Antibody mutations at the interface with a phage tail assembly protein

The target was a phage tail assembly protein from Campylobacter, possibly a single domain of it: MAKAKSNVVEENGNQYTVIALSDGREIKIRHPKGKDLRFAMNGSGGNDADIVFKLSSTLTCLSLDELDELQAKDCSLIIKEVAAFLA

The starting antibody Fv, with VH and VL each numbered sequentially, was: VH: QVQLVQSGAEVKKPGASVKVSCKGSGYTVSLSTIHWVRQAPGQRLEWIGEILMLFADTYYNQKFKGRVTLTVDISASTAYMELSSLRSEDTAVYYCAREYSKPYEPDRLDVWGQGTLVTVSS VL: DVVMTQSPLSLPVTPGEPASISCRSSQSLLDSNGNNDLNWYLQKPGQSPQLLIYGGSNRASGVPDRFSGSGSGTDFTLKISRVEAEDVGVYYCMQNLAYPDTFGQGTKVEIK

Modelled complex:
């Protein structure tokens, strides 16, 4: 079984990681700038999960509620890609 | 500085279970994926599975599905591998390894634990 | 499962001479980003595996430049330009394109 793979595309001077969800949707994850990291850290109290979810919401343009409603495997794919920018 | 430290050697009888721990340090352990790999005496390396620490999201080698369980304790920066219904052929050194992942780069296992010998003897 | 096949399985070498190890996969290891999902590990006697090469040709941090990887798709080669005594051990190729991750049989390099 092939692992889910992400593509990197460039649009209008911004870079995006594109992943396919289990339901056939493609999600674009904008590559973050320092301001995105600072915003995600604001009010999170150093909680890694809160930071990653807030950053994921920002970079995908999905609300926290929308992220919460994804299939667990799909949410984990997004989180893994976003966490790589923090590592 | 990045380090994975595993629990000590185990001797088990057939039918028993074993739980091996892997504690990470020197990096943000909660954001990483930990892989488990074993090596029976004189045999090749064999992949068991992986776990994304933050949500305990797992993938298992189907060969071990039903007997292996991967878990995490985030507060302790520790991953666990439990193998049940042990057989003599499960005698091996069990390793944990960290997946290194960067955008645009291929994933790889860049840091390995020291290994844990599990001996199953009847 | 993706089958990984190494040759030779045993490689006695004279110190200072080159060594070459072949690894073939049962399917292409090129991923959608154009990377080869092929890694090389060295397991020295009594030690854990250590990463030598990732992505077919990239040396891991701290790996001497006498080690080089080449190839693409299904055929890969690891070369040691001048074998040293510390290079003895078992070399494994490994694919991580598809679940489960799979390793070659290993190539035992030893000083003759």
């Amino acid at each position: 079984m092939a692992k889910a793979k992400s593509n990197v595309v460039e649009e209008n001077g911004n870079q995006y990681t594109v992943i396919a969800l289990s339901d056939g949707r493609e999600i674009k994850i904008r590559h973050p700038k320092g301001k995105d990291l600072r915003f995600a850290m604001n009010g999170s109290g150093g909680n890694d999960a809160d930071i990653v979810f807030k950053l994921s919401s920002t970079l995908t343009c999905l609300s926290l509620d929308e992220l919460d409603e994804l299939q667990a495997k799909d949410c984990s794919l997004i989180i893994k890609e976003v966490a790589a920018f923090l590592a | 500085q990045v380090q994975l430290v595993q629990s000590g050697a185990e001797v088990k009888k057939p039918g028993a279970s074993v739980k091996v721990s892997c504690k990470g340090s020197g990096y943000t352990v909660s954001l990483s994926t930990i892989h488990w790999v074993r090596q029976a005496p004189g045999q090749r390396l064999e992949w068991i599975g992986e776990i994304l620490m933050l949500f305990a999201d797992t993938y298992y080698n189907q060969k071990f599905k039903g007997r292996v369980t991967l878990t995490v304790d985030i507060s302790a920066s520790t991953a666990y591998m439990e193998l049940s219904s042990l057989r003599s052929e499960d005698t091996a050194v069990y390793y944990c390894a960290r997946e290194y992942s960067k955008p645009y780069e291929p994933d790889r296992l860049d840091v390995w634990g020291q290994g844990t010998l599990v001996t199953v003897s009847s | 499962d993706v089958v990984m096949t190494q040759s030779p399985l045993s490689l006695p070498v004279t110190p200072g001479e080159p060594a070459s190890i072949s690894c073939r996969s049962s399917q292409s290891l090129l991923d959608s980003n154009g990377n080869n999902d092929l890694n090389w590990y060295l397991q020295k006697p009594g030690q854990s595996p250590q990463l030598l090469i990732y992505g077919g040709s990239n040396r891991a941090s701290g790996v001497p430049d006498r080690f080089s990887g080449s190839g693409s798709g299904t055929d890969f080669t690891l070369k040691i330009s001048r074998v040293e005594a510390e290079d003895v051990g078992v070399y494994y190729c490994m694919q991580n394109l598809a679940y489960p991750d799979t390793f070659g049989q290993g190539t035992k390099v030893e000083i003759k």

All structures, and all verdicts on whether a mutation helped, hurt or made no difference to binding, were computed rather than measured.

The first step, VL Y99W, left computed binding about where it was. In CDR-L3, Tyr99 had made a backbone-to-backbone hydrogen bond with target Met1 and rested against target Lys3. The tryptophan could not be placed reliably, so its contacts were uncertain. The starting design remained the baseline.

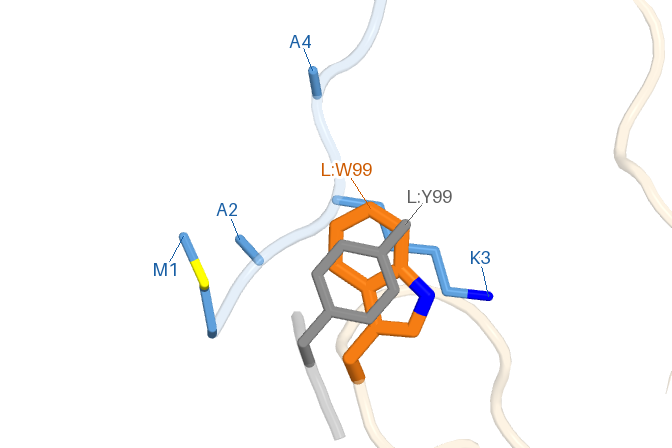
VL Y99W is shown beside target Met1, Ala2, Lys3 and Ala4, with the old side chain gray, the new one orange and the target residues blue. These views use one predicted model apiece and draw its polar contacts as dashes; some don't hold up in repeat predictions, and the text doesn't count them.

With VL Y99V at the same position, computed binding went down, and the tyrosine was retained. The placement of valine was also uncertain. Since tryptophan had been tolerated, a broad aromatic side chain may have suited the long aliphatic stem of target Lys3 better than a short, branched one.

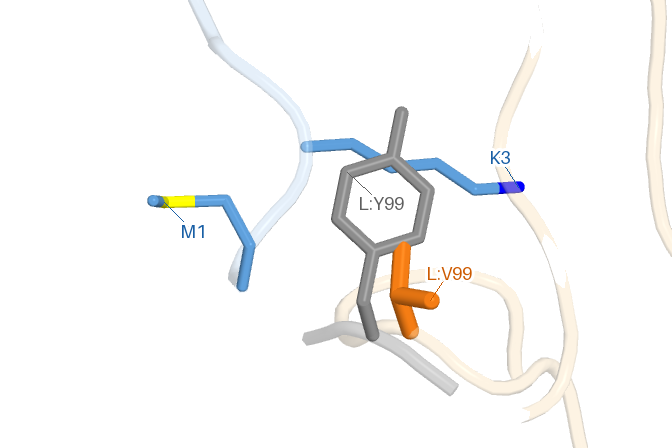
VL Y99V is shown with target Met1 and Lys3.

Next, VL N33L in CDR-L1 was predicted to make little difference. Asparagine had formed a hydrogen bond to the backbone of target Ser6, whereas leucine, whose side chain cannot do so, lay against Ser6 and Asn7. Nonpolar contact apparently made up for the polar one, and the baseline stayed as it was.

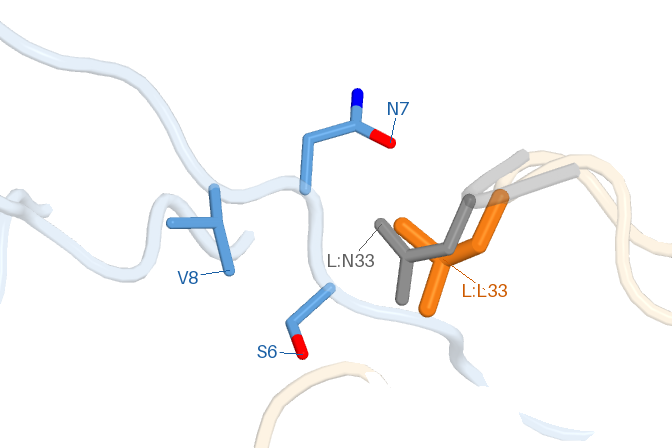
VL N33L is shown with target Ser6, Asn7 and Val8.

The mutation VH L52F in CDR-H2 was predicted to strengthen binding greatly. Leucine had packed against target Lys80, and phenylalanine kept that contact while also reaching Ile79. Nearby, VH Phe55 gained contacts with target Cys75 and Ser76. The larger, flat ring probably covered this helical surface more fully. VH Phe52 became part of the baseline.

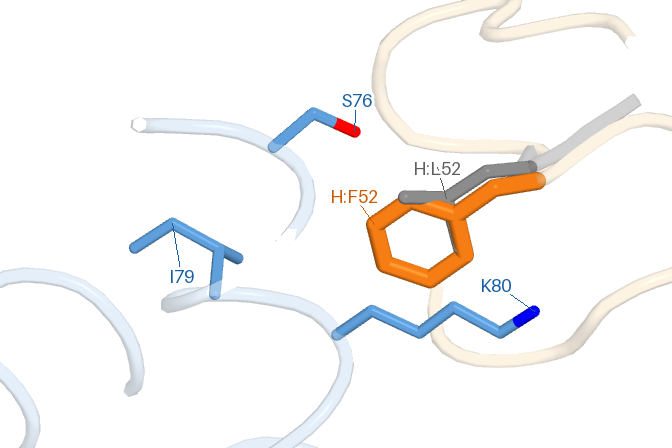
VH L52F is shown with target Ser76, Ile79 and Lys80.

On that background came VH F55V, and the modelled interface improved by a large margin. Phenylalanine had pressed against target Phe53, Cys75, Ser76 and Ile79, while valine only grazed Phe53, Ser76 and Ile79. Its neighbors gained, however: VH Phe52 now reached target Ala83, and VH Leu54 reached target Asp48 and Val52. A plausible reading was that the ring, despite its own contacts, had kept the rest of the loop from settling. The valine was carried forward.

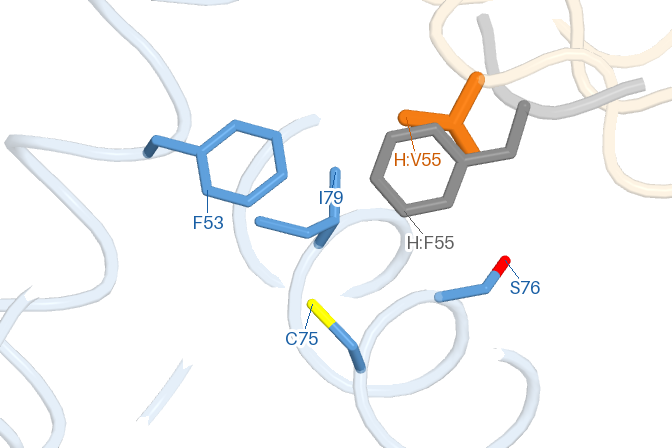
VH F55V is shown with target Phe53, Cys75, Ser76 and Ile79.

After VH S101H in CDR-H3, computed binding went up. Serine had scarcely reached target Ala84, whereas histidine lay against Lys80 and hydrogen-bonded to Glu81. An imidazole offers both a flat face and polar nitrogens, which seemed to suit these adjacent residues well enough to outweigh a lost hydrogen bond between VH Thr33 and target Lys80. The histidine joined the baseline.

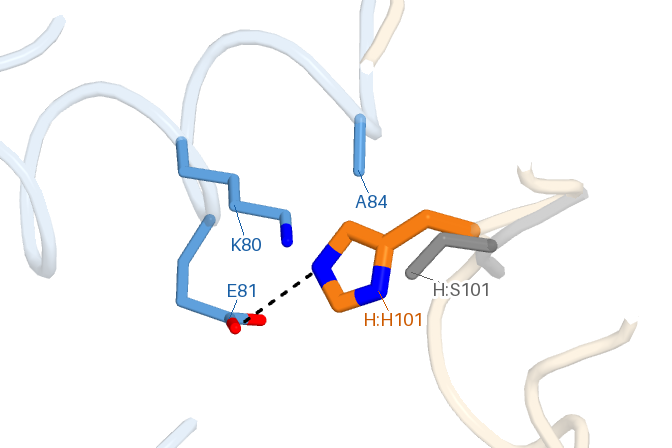
VH S101H is shown with target Lys80, Glu81 and Ala84.

The following step, VH L31Y in CDR-H1, had no clear effect on predicted binding. Tyrosine kept the leucine's contacts with target Ala83, Leu86 and Ala87, added packing against Asp48 and Val52, and hydrogen-bonded to Asp48. VH Ser30 also gained packing against target Asp48. The contacts did not explain why these additions brought no benefit, and the baseline kept leucine.

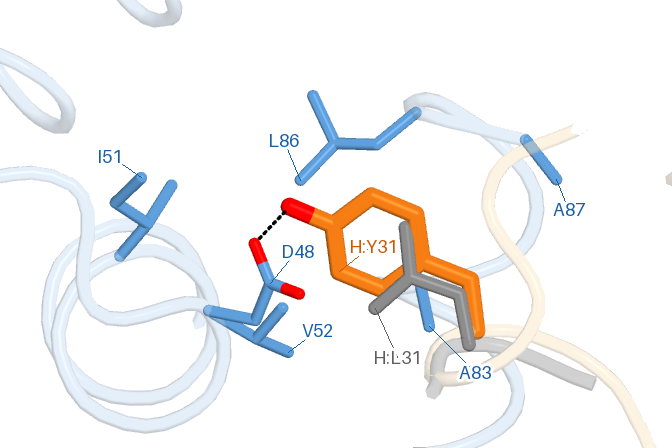
VH L31Y is shown with target Asp48, Val52, Ala83, Leu86 and Ala87.

With VL D37Y, computed binding held steady. VL Asp37 had formed a salt bridge with target Lys5 in the starting design, but in the current baseline it had no lasting contact with the target. Tyrosine made none either, which probably explained the indifference. The mutation was not kept.

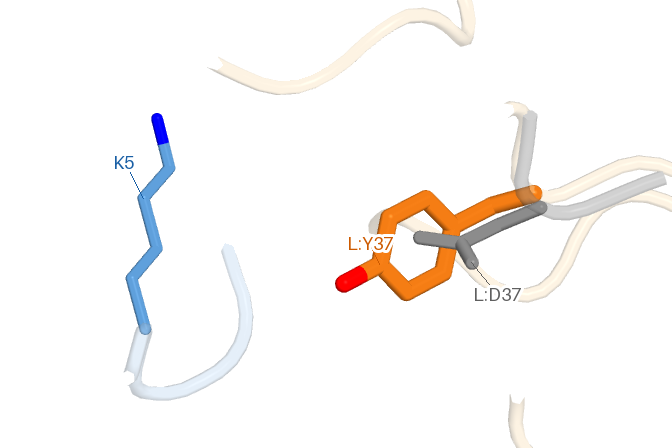
VL D37Y is shown with target Lys5.

In the same loop, VL D31H left the modelled interface about as good as before. Aspartate had no consistent partner in the baseline, and histidine came to rest against target Lys5. Meanwhile VL Asn33 lost its hydrogen bond to the backbone of target Ser6 and its packing against Asn7. Gain and loss may have cancelled, and the baseline was unchanged.

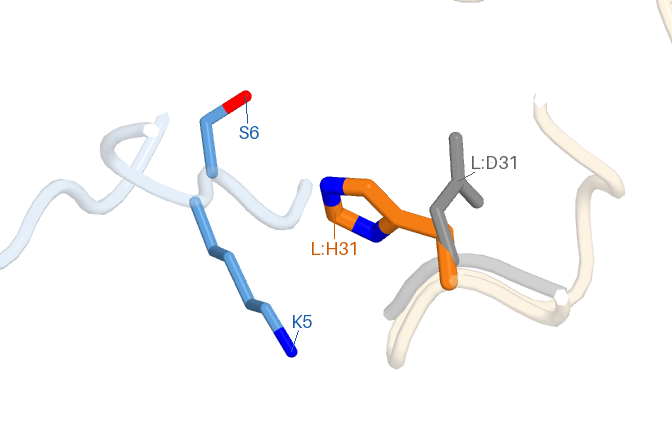
VL D31H is shown with target Lys5 and Ser6.

VH T28K in CDR-H1 was predicted to be roughly neutral. Threonine had only brushed target Asp48, while the longer, positively charged lysine formed a salt bridge with it. VL Asp31 also gained contact with target Lys5. Pairing charges often barely repays the cost of removing water from them, which may have applied here. Threonine stayed.

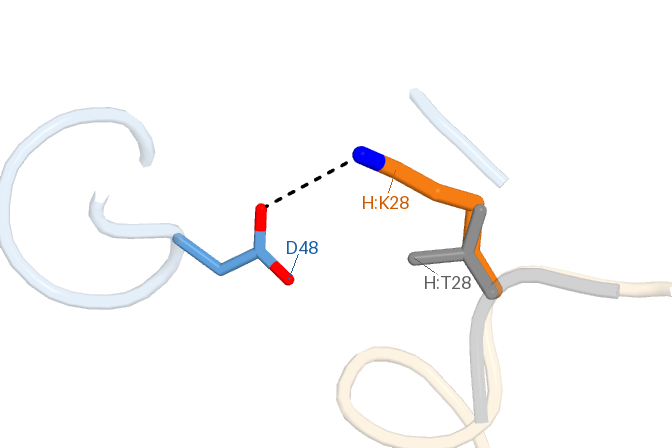
VH T28K is shown with target Asp48.

Back in CDR-H2, VH V55W made the modelled interface deteriorate. In place of valine's light contact with target Phe53, Ser76 and Ile79, tryptophan packed against Phe53 and Cys75. Both aromatic residues at this position had thus made closer contact than valine yet fared worse, suggesting that bulk was hard to accommodate. The baseline retained valine.

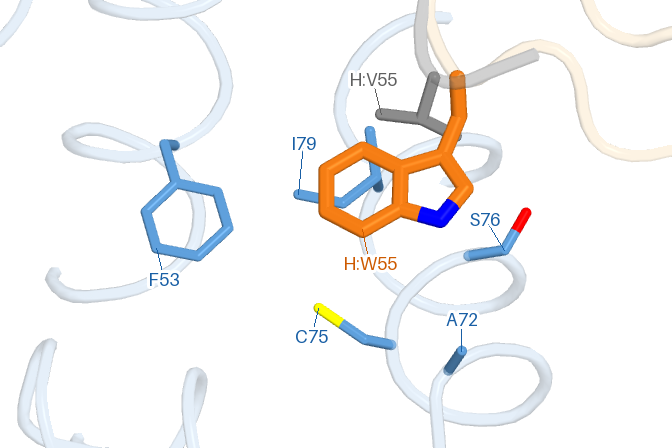
VH V55W is shown with target Phe53, Ala72, Cys75, Ser76 and Ile79.

For VH Y104V in CDR-H3, computed binding hardly moved. Tyrosine had lain against target Val8 and His31 and hydrogen-bonded to Gln15, and valine kept only the contact with Val8. The ring and its hydroxyl therefore seemed to add little on balance. With nothing gained, the baseline kept tyrosine.

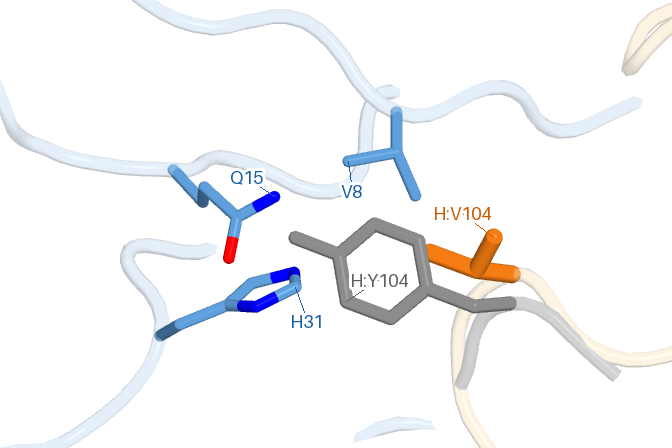
VH Y104V is shown with target Val8, Gln15 and His31.

The step VH T33V, which exchanged a hydroxyl for a methyl group, left predicted binding much the same. Valine packed against target Lys80, which threonine had only skimmed, and VL Asp31 gained a salt bridge with target Lys5. However, VH Glu50 lost its salt bridge with target Lys80. These shifts apparently amounted to little, and the mutation was not carried forward.

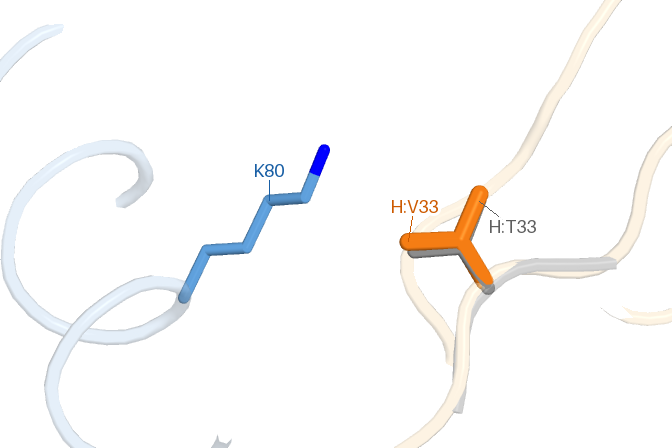
VH T33V is shown with target Lys80.

VH L54W in CDR-H2 was predicted to weaken binding sharply. Tryptophan kept the leucine's contacts with target Asp48, Ala49 and Val52 and added Ile79, while VL Asp31 gained contact with target Lys5. Yet VH Ser30 lost its hydrogen bond to target Asp48, and VH Phe52 no longer packed against target Ala83. The large indole probably pushed its neighbors out of position. Leucine remained in the baseline.

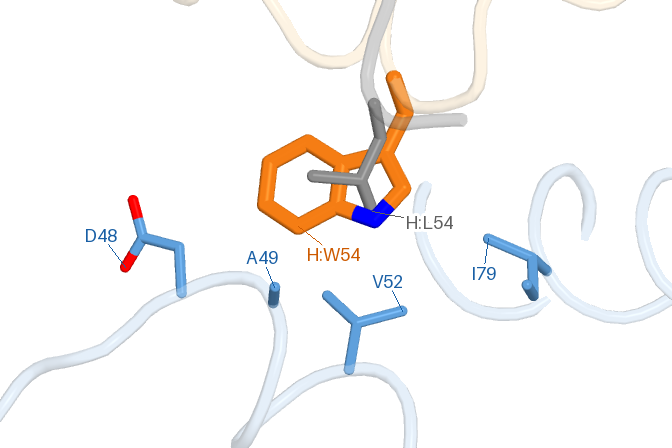
VH L54W is shown with target Asp48, Ala49, Val52 and Ile79.

With VH E50N, computed binding stayed about level. Glutamate had formed a salt bridge with target Lys80, and the shorter, neutral asparagine found no stable partner. VH Glu99 also paired with that lysine in the baseline, which may have made the lost bridge dispensable. The mutation was not adopted.

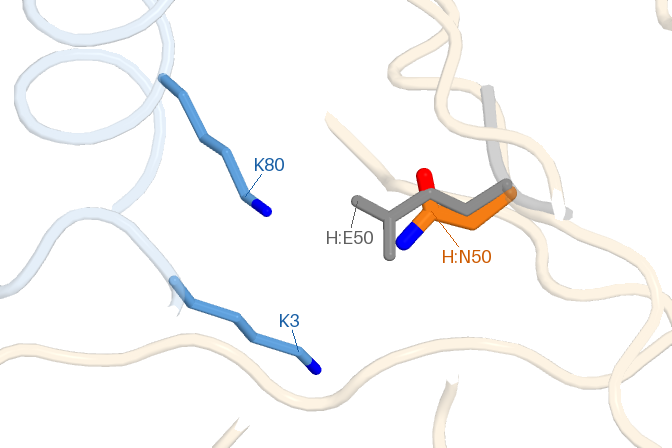
VH E50N is shown with target Lys3 and Lys80.

The best design overall carried VH L52F/F55V/S101H with an unchanged VL. It was predicted to bind far better than the starting design, and its interface was modelled with confidence.

Its sequence was: VH: QVQLVQSGAEVKKPGASVKVSCKGSGYTVSLSTIHWVRQAPGQRLEWIGEIFMLVADTYYNQKFKGRVTLTVDISASTAYMELSSLRSEDTAVYYCAREYHKPYEPDRLDVWGQGTLVTVSS VL: DVVMTQSPLSLPVTPGEPASISCRSSQSLLDSNGNNDLNWYLQKPGQSPQLLIYGGSNRASGVPDRFSGSGSGTDFTLKISRVEAEDVGVYYCMQNLAYPDTFGQGTKVEIK

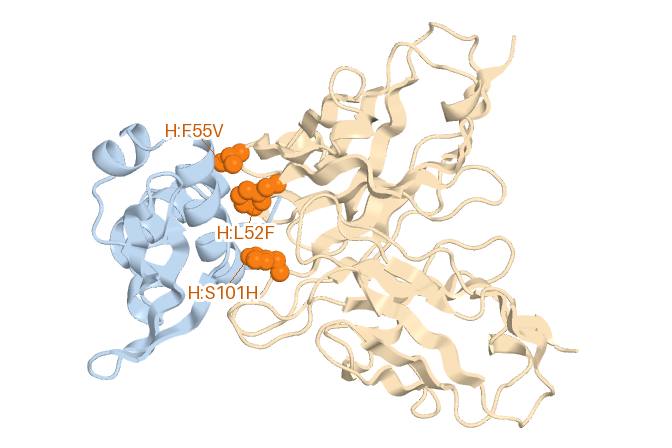
The whole final complex is shown with the target pale blue, the binder pale orange and the side chains that differ from the start as orange spheres.

Taken together, the predictions favored a close fit of VH against the target's helical surface, around Asp48 to Phe53 and Ser76 to Ala83. They preferred an aromatic phenylalanine at VH 52 against target Ile79, Lys80 and Ala83, a medium-sized leucine at VH 54, and a small valine at VH 55. At VH 101 they favored histidine, able both to lie against target Lys80 and to hydrogen-bond to Glu81. At VL 99, beside target Met1 and Lys3, aromatic residues fared better than valine. The final model also paired VH Asp57, VH Glu99 and VL Asp101 with target Lys73, Lys80 and Lys3, respectively, although no step tested those acidic residues.

The predictions argued against tryptophan at VH 54, bulky aromatics at VH 55 and valine at VL 99. They gave no clear reward for extra contacts at VH 28, VH 31 or VL 31. In CDR-H2 especially, they appeared to favor side chains sized to let their neighbors sit well against the target.